The target is small ribosomal subunit protein uS8.

Target sequence: MVLLDPLADALSIIKNAEAVGKDSCTIRPASKLIGNVLKVMNDRGYIGDFEFVEDGKAGVYTVELIGRINKCGAIKPRYSVGVTEFERWEKQFLPAKNFGVLILTTPKGVISQYEARENNVGGQLLSFVY

Starting minibinder: DEGMTEEEKREKLKEEMAYPLMSFQIGANRLRYNLNKKARKMEEEGYISEEELQEFFKATQEFMDSLQELLEIIKSFN

Here is the predicted structure of the unmutated complex.
Amino acid sequence: MVLLDPLADALSIIKNAEAVGKDSCTIRPASKLIGNVLKVMNDRGYIGDFEFVEDGKAGVYTVELIGRINKCGAIKPRYSVGVTEFERWEKQFLPAKNFGVLILTTPKGVISQYEARENNVGGQLLSFVY
Amino acid sequence: DEGMTEEEKREKLKEEMAYPLMSFQIGANRLRYNLNKKARKMEEEGYISEEELQEFFKATQEFMDSLQELLEIIKSFN
């Protein structure tokens, strides 16, 4: 099946693998966008280390799972979010104030809404995890 | 001013219901992960069948789905 949203599929693989207690999962194919989202998830303590592995094509990510994800997913469409609008979107996708993260692409890179607030930048929503 | 609107009172009650349930959901999810990890080990060691393992995964997922459904119902209270 041709994948219409590789980021959404990657996050589903992670969610499903964690739900059945796997120690790791494989994300195929790798991409810069997916890798940047995984970096934020790692920095925020939702997954363990991940590594890029060559496969003669686009490569794969091997992701260590640590049982800290309740839910994650891609946000569609990728809504544009100004610096003053984060609370609205946090309420929509996250279960409580200051719990979980929104991941967005910004001029400063792919970062959480915490870093986006700190850097006073807006961007486009990519995903959520909590 | 010194009182809340009816909408504010409703949202406060919804939060009072949701926060304890959300806190429980976090712990339940970690328990699910650890139990499913151990169930995999039991199947690898031959103590349970693959069918029993899949039944266990289904039961833990149904439990988590029920918790999420309660949270969604609370959020939908108008």

Every structure and every verdict on binding here comes from prediction, not from measurement.

The first mutant changes binder Asn29 to Asp and Lys37 to Gln. In the starting design, our initial template, Asn29 hydrogen-bonds to the target's Asn70 and Ile69 backbone, while Lys37 forms a salt bridge with target Asp23. The modelled interaction gets weaker. No reliable pose emerges, perhaps because both a hydrogen-bond donor and a charge pair are gone.

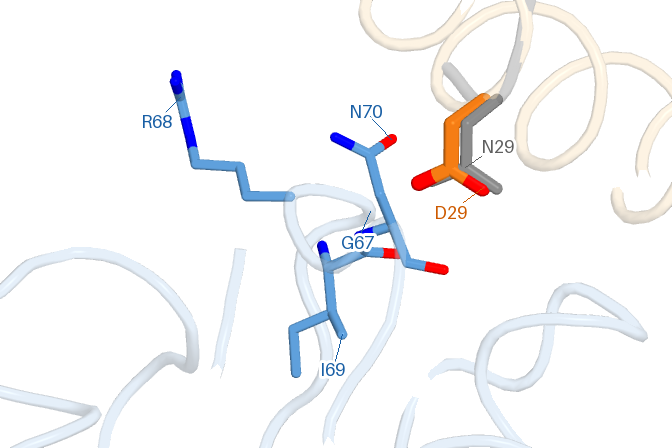
Asn29 to Asp, overlaid on the template's pose near target Ile69 and Asn70, with the old side chain gray, the new one orange and target residues blue. Each close-up shows one of several predicted models, with close polar atoms joined by dashes; the text follows the consensus of the predictions, so the two can differ.

Next come Arg30 to Glu, Lys37 to Arg and Arg40 to Ile. Arg30 lies near the like-charged target Arg68, Lys37 pairs with target Asp23, and Arg40 touches target Lys22 while bonding to the Val20 backbone. The set is predicted to weaken binding. Placement becomes uncertain, and any relief of repulsion may be outweighed by lost contacts.

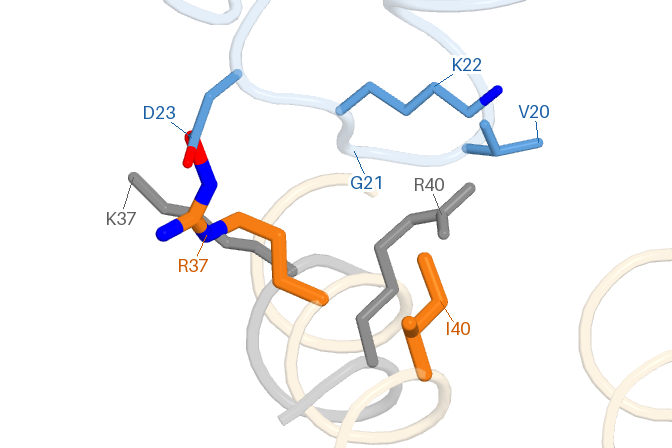
Lys37 to Arg and Arg40 to Ile, beside target Val20 through Asp23.

Asn29 to Leu, Arg32 to Met and Asn36 to Ser alter the helix face that meets target Ile69, Asn70, Ala19 and Val20. The complex is predicted to be less stable and has no settled arrangement. Both asparagines bond to target backbone, so their loss may contribute.

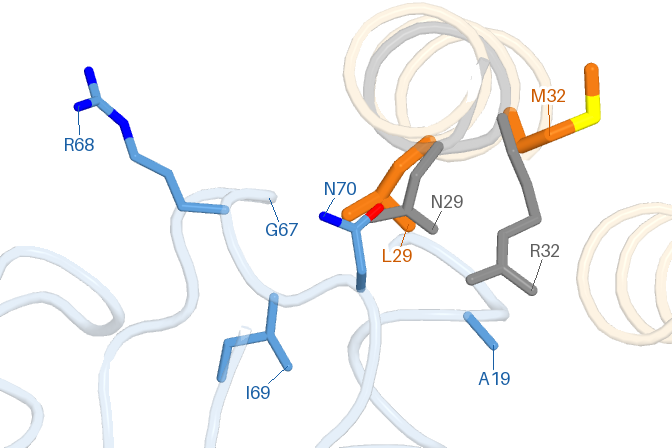
Asn29 to Leu and Arg32 to Met, with target Ala19, Ile69 and Asn70.

Met22 to Trp and Phe57 to Pro replace side chains resting on target Pro95 and Ala96, and on target Val20, respectively. Predicted binding weakens, and the docking is unclear. Tryptophan may be too bulky, or proline may disrupt the binder's second helix.

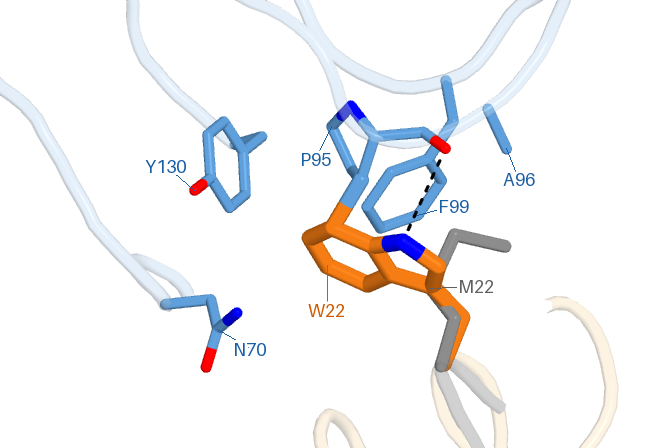
Met22 to Trp, among target Pro95, Ala96, Phe99 and Tyr130.

Tyr19 to Gln is paired with Tyr33 to Phe. Tyr19 leans on target Ala96; Tyr33 lies against target Glu18, Gly21, Ile66 and Gly67 and hydrogen-bonds to the backbone of Lys22 and Leu65. The modelled interaction gets stronger, and this becomes the template. Gln19 bonds to the target's Lys97 backbone and touches Phe99, while Phe33 keeps the ring contacts and rests against target Leu65. The hydroxyl at 33 seems dispensable, though neither mutation can be credited alone.

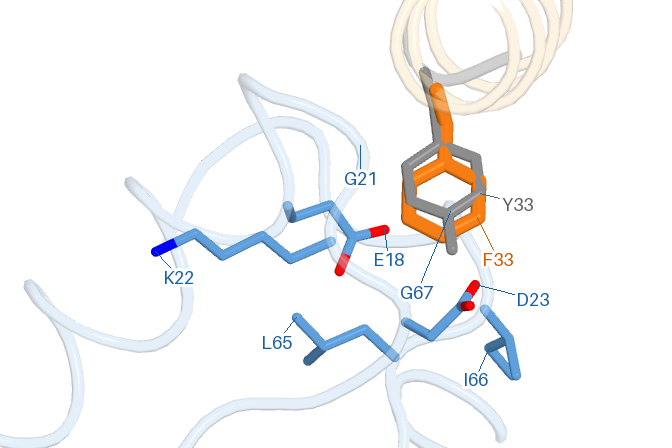
Tyr33 to Phe, surrounded by target Glu18, Gly21 and Leu65 through Gly67.

Gln68 to Arg replaces a second-helix residue that hydrogen-bonds to target Tyr130. Predicted binding is essentially unchanged, so the template keeps Gln68. The arginine bonds to the backbone of target Asn70 instead, apparently an even trade.

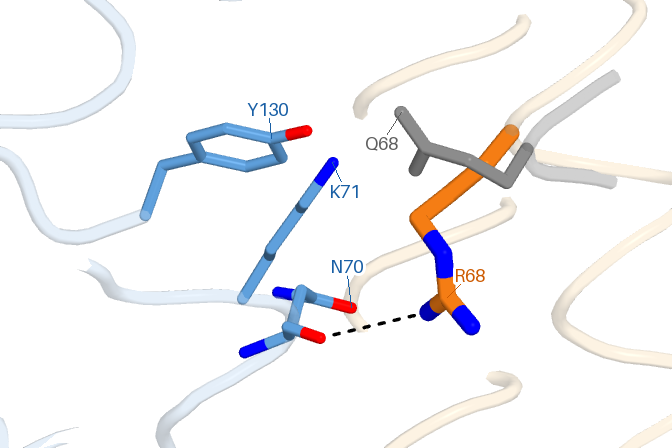
Gln68 to Arg, near target Asn70, Lys71 and Tyr130.

Another mutant combines Asn36 to Phe, Arg40 to Trp and Gln68 to Asp. On the target, Asn36 engages Val20 and the Ala19 backbone, Arg40 meets Lys22, and Gln68 reaches Tyr130. These mutations are predicted to destabilize the complex severely. No clear binding mode remains; two large rings may crowd the target's surface around Val20.

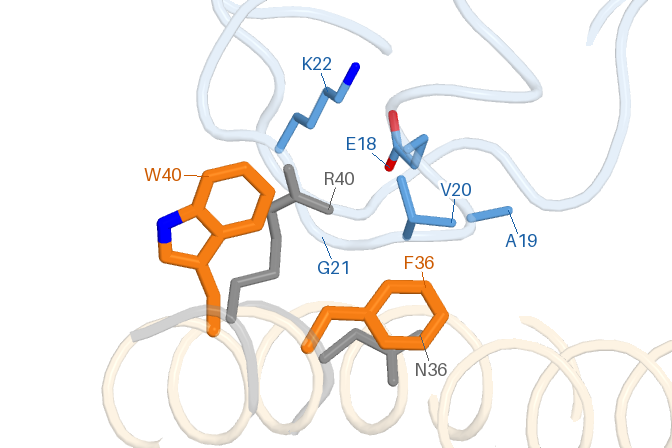
Arg40 to Trp and Asn36 to Phe, superposed on the template's pose beside target Glu18 through Lys22.

Gln19 to Phe, Arg30 to Tyr and Phe33 to Tyr change the residues facing target Lys97 and Phe99, Arg68, and the Gly21 patch, respectively. The modelled interaction weakens. Tyr33 regains its backbone bonds and Tyr30 touches target Gly67, but Phe19 finds no lasting partner, so losing the glutamine's contacts is a plausible cause.

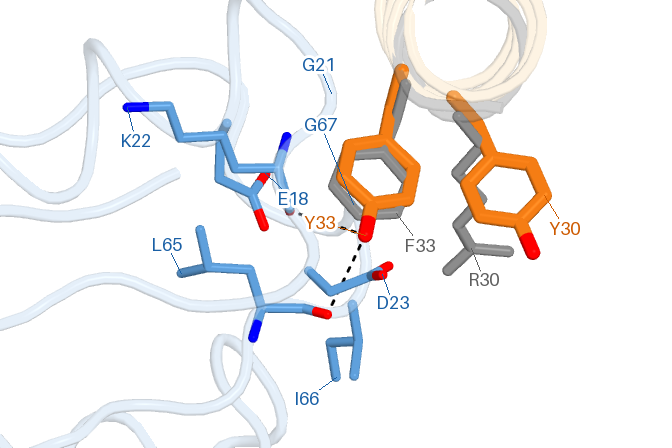
Phe33 to Tyr and Arg30 to Tyr, with target Lys22, Leu65 and Gly67.

Phe57 to Met, on its own, replaces the ring lying against target Val20. Predicted binding falls sharply, and the binder cannot be placed with confidence. That is a lot for so modest a contact, which suggests the ring may also brace the binder's helices.

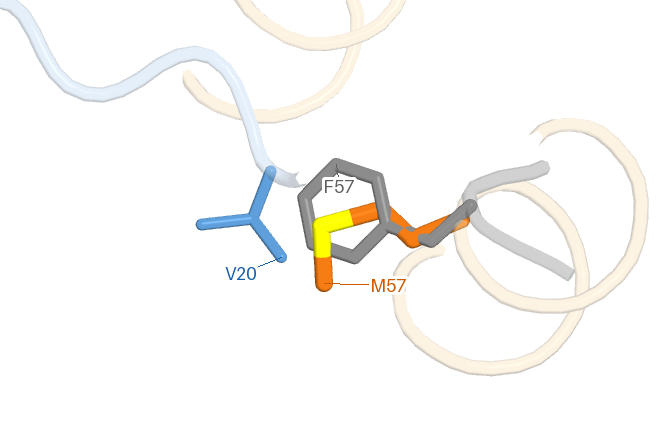
Phe57 to Met, opposite target Val20.

Phe57 to Leu alters the same contact, alongside Glu55 to Lys at a position with no consistent target partner. The pair is predicted to destabilize the complex. Its geometry is unresolved, but leucine may fill the ring's space incompletely, and the charge reversal could also contribute.

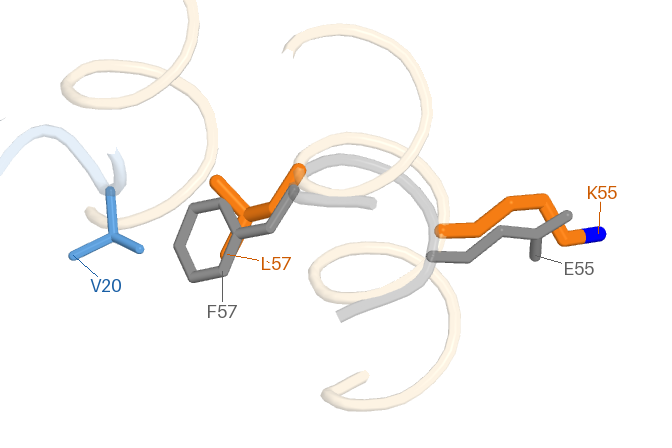
Phe57 to Leu and Glu55 to Lys, shown with target Val20.

Ala18 to Thr, Arg40 to Thr and Lys75 to Thr come together. Ala18 grazes target Pro95 and Ala96, Arg40 lies along target Lys22, and Lys75 hydrogen-bonds to the backbone of target Lys91 and Gln92. The modelled interaction gets much weaker, with no dependable pose. Threonine is probably too short to replace either long side chain.

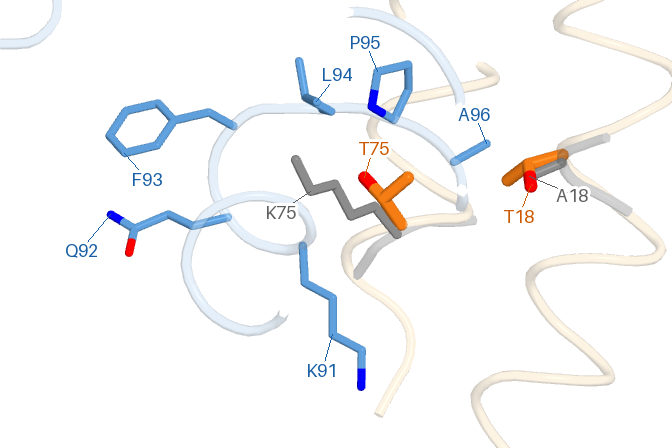
Lys75 to Thr and Ala18 to Thr, along target Lys91 through Ala96.

The next mutant carries Glu15 to Val, Arg32 to Val and Phe33 to His. Glu15 contacts target Ala96 and Lys97, Arg32 rests on target Ala19, and Phe33 covers the patch around target Gly21. A large loss of binding is predicted, and the orientation is left in doubt. Histidine may be too polar for that patch, though the valines could also cost reach and helix stability.

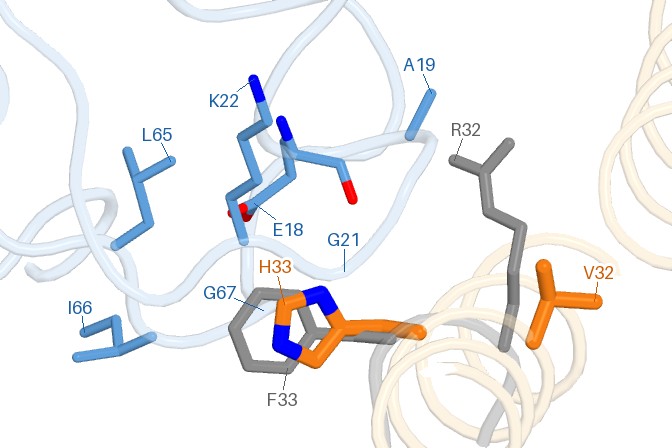
Phe33 to His and Arg32 to Val, near target Ala19, Gly21 and Ile66.

Phe33 to Ala accompanies Met22 to Arg and Leu71 to Val. Phe33 covers the same patch, Met22 now sits against target Pro95, Phe99 and Tyr130, and Leu71 also meets that proline. The predicted complex is greatly destabilized and lacks a defined pose. Removing a ring while putting charge into a hydrophobic cluster probably undermines both areas.

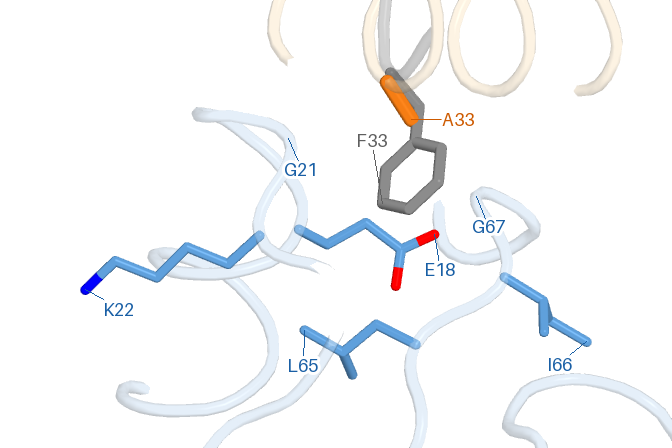
Phe33 to Ala, placed on the template's pose by target Glu18, Gly21 and Leu65 through Gly67.

Lys75 to Ile changes only the residue bonding to the backbone of target Lys91 and Gln92. This is predicted to weaken binding. Isoleucine settles against target Pro95, but that nonpolar contact apparently does not repay the lost hydrogen bonds.

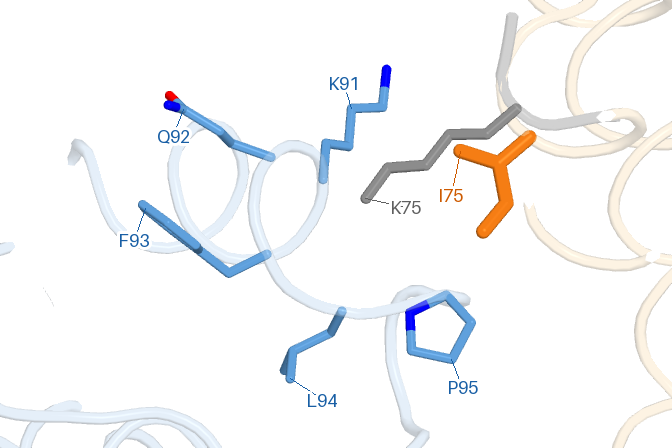
Lys75 to Ile, beside target Lys91, Gln92 and Pro95.

Arg40 to Leu and Lys75 to Ala affect the contact with target Lys22 and those same backbone bonds. The modelled interaction becomes far weaker, and no trustworthy docking is found. Alanine offers neither lysine's amine nor isoleucine's bulk, although Leu40 may share the blame.

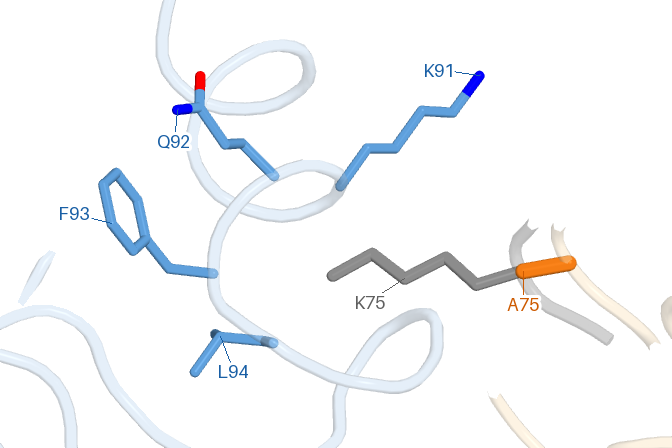
Lys75 to Ala, facing target Lys91 through Leu94.

Asn29 to Val replaces an amide that bonds to the target's Ile69 backbone and touches Asn70. It is predicted to strengthen binding greatly, and the mutant becomes the template. Valine nestles against target Arg68, Ile69 and Asn70, while binder Arg32 takes over the backbone bond. A compact nonpolar group seems to fit this stretch; the earlier leucine is larger and came with other mutations.

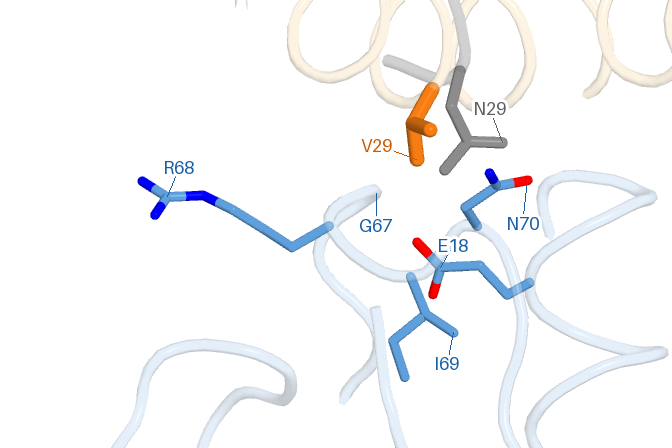
Asn29 to Val, against target Arg68, Ile69 and Asn70.

On this template come Glu11 to Arg, Arg30 to Ile and Phe57 to Leu. Glu11 has no regular partner, Arg30 touches target Arg68, and Phe57 meets target Val20. The modelled interaction gets weaker. Arg11 stays unengaged and Ile30 and Leu57 keep the same neighbours, but binder Lys75 loses its bonds to target backbone. The smaller residue at 57 might shift the second helix.

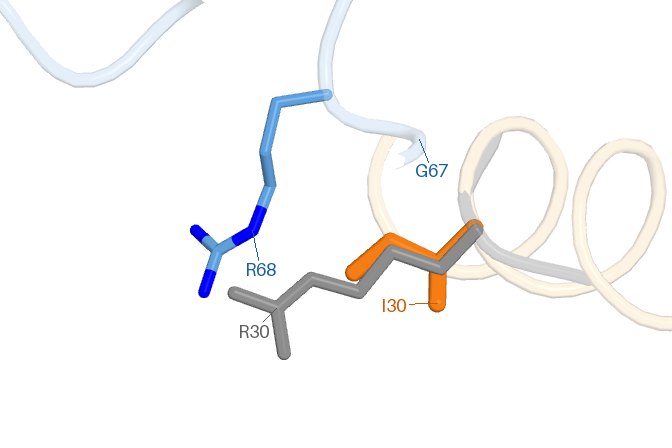
Arg30 to Ile, next to target Gly67 and Arg68.

Arg32 to Ser, Arg40 to Tyr and Leu71 to Gly follow. On the target, Arg32 engages Ala19 and the Ile69 backbone, Arg40 touches Lys22, and Leu71 just brushes Pro95. Binding is predicted to weaken drastically, leaving no convincing pose. Serine probably cannot span the arginine's contacts, and glycine may loosen the helix.

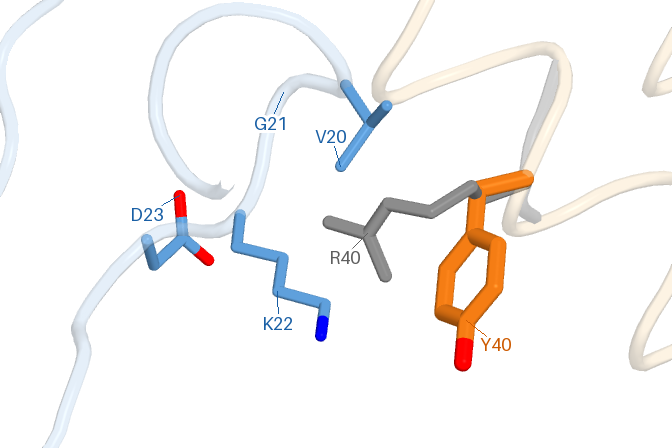
Arg40 to Tyr, overlaid on the template's pose near target Val20 through Asp23.

Glu15 to Asp, Gln25 to Met and Val29 to Asn are made together. Glu15 only skims target Lys97, Gln25 hydrogen-bonds to target Asn70, and Val29 lies along target Arg68 through Asn70. The combination is predicted to stabilize the complex and is kept. Asp15 and binder Gln19 both bond to the target's Lys97 backbone, with Gln19 also gaining contact with target Ala96 and Phe99. Met25 lightly touches target Asn70, and Asn29 reclaims the backbone bond from Arg32. A firmer hold on the target's Lys97 loop may outweigh giving up valine, but the individual effects cannot be separated.

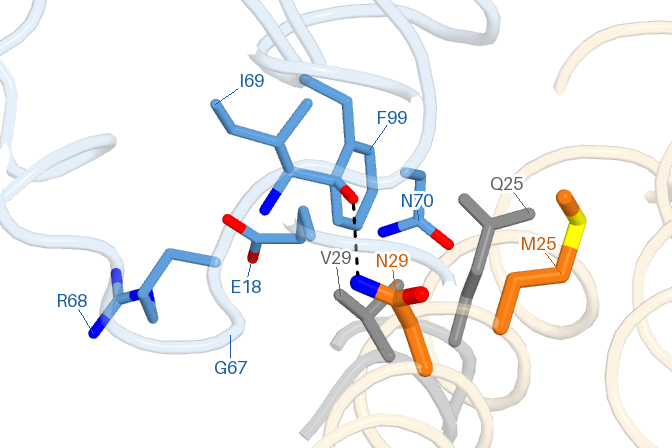
Val29 to Asn and Gln25 to Met, with target Ile69, Asn70 and Phe99.

This mutant is the best overall, with far stronger predicted binding than the start. It carries Glu15 to Asp, Tyr19 to Gln, Gln25 to Met and Tyr33 to Phe.

Final sequence: DEGMTEEEKREKLKDEMAQPLMSFMIGANRLRFNLNKKARKMEEEGYISEEELQEFFKATQEFMDSLQELLEIIKSFN

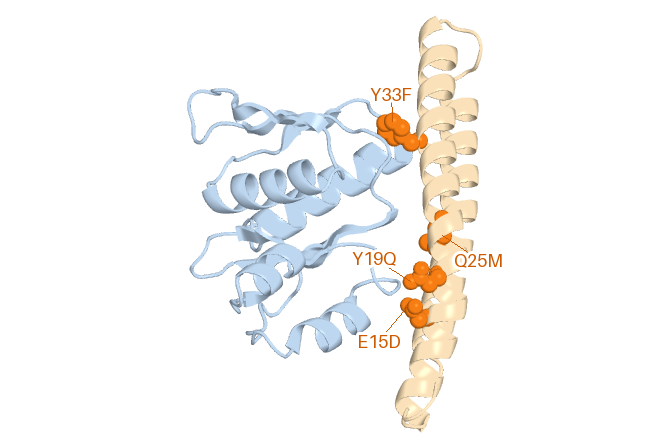
The final complex, with the target pale blue, the binder pale orange and side chains that differ from the start as orange spheres.

The predictions favor a binder that combines nonpolar packing with hydrogen bonds to the target's exposed backbone. The packing comes from Phe33 against target Gly21 and Leu65 through Gly67, Phe57 on target Val20, and Met22, Ile26 and Leu71 around target Pro95, Phe99 and Tyr130. For the backbone bonds, the favored residues are Asp15 and Gln19 at target Lys97, Asn36 at target Ala19, and Lys75 at target Lys91 and Leu94. Position 29 suits a compact side chain: valine wins the direct comparison, though asparagine serves in the best combination. Long basic residues remain at 32, 37 and 40, with Lys37 pairing with target Asp23.

The clearest things to avoid are giving up the ring at 57 or the amine at 75, since single mutations at each weaken predicted binding. Histidine or alanine at 33, tryptophan or arginine at 22, and replacements for Arg32, Asn36 or Arg40 also fare poorly, though only tested alongside other mutations. Nor does any mutant that removes the like-charge pairing at binder Arg30 or Arg40 improve the modelled interaction.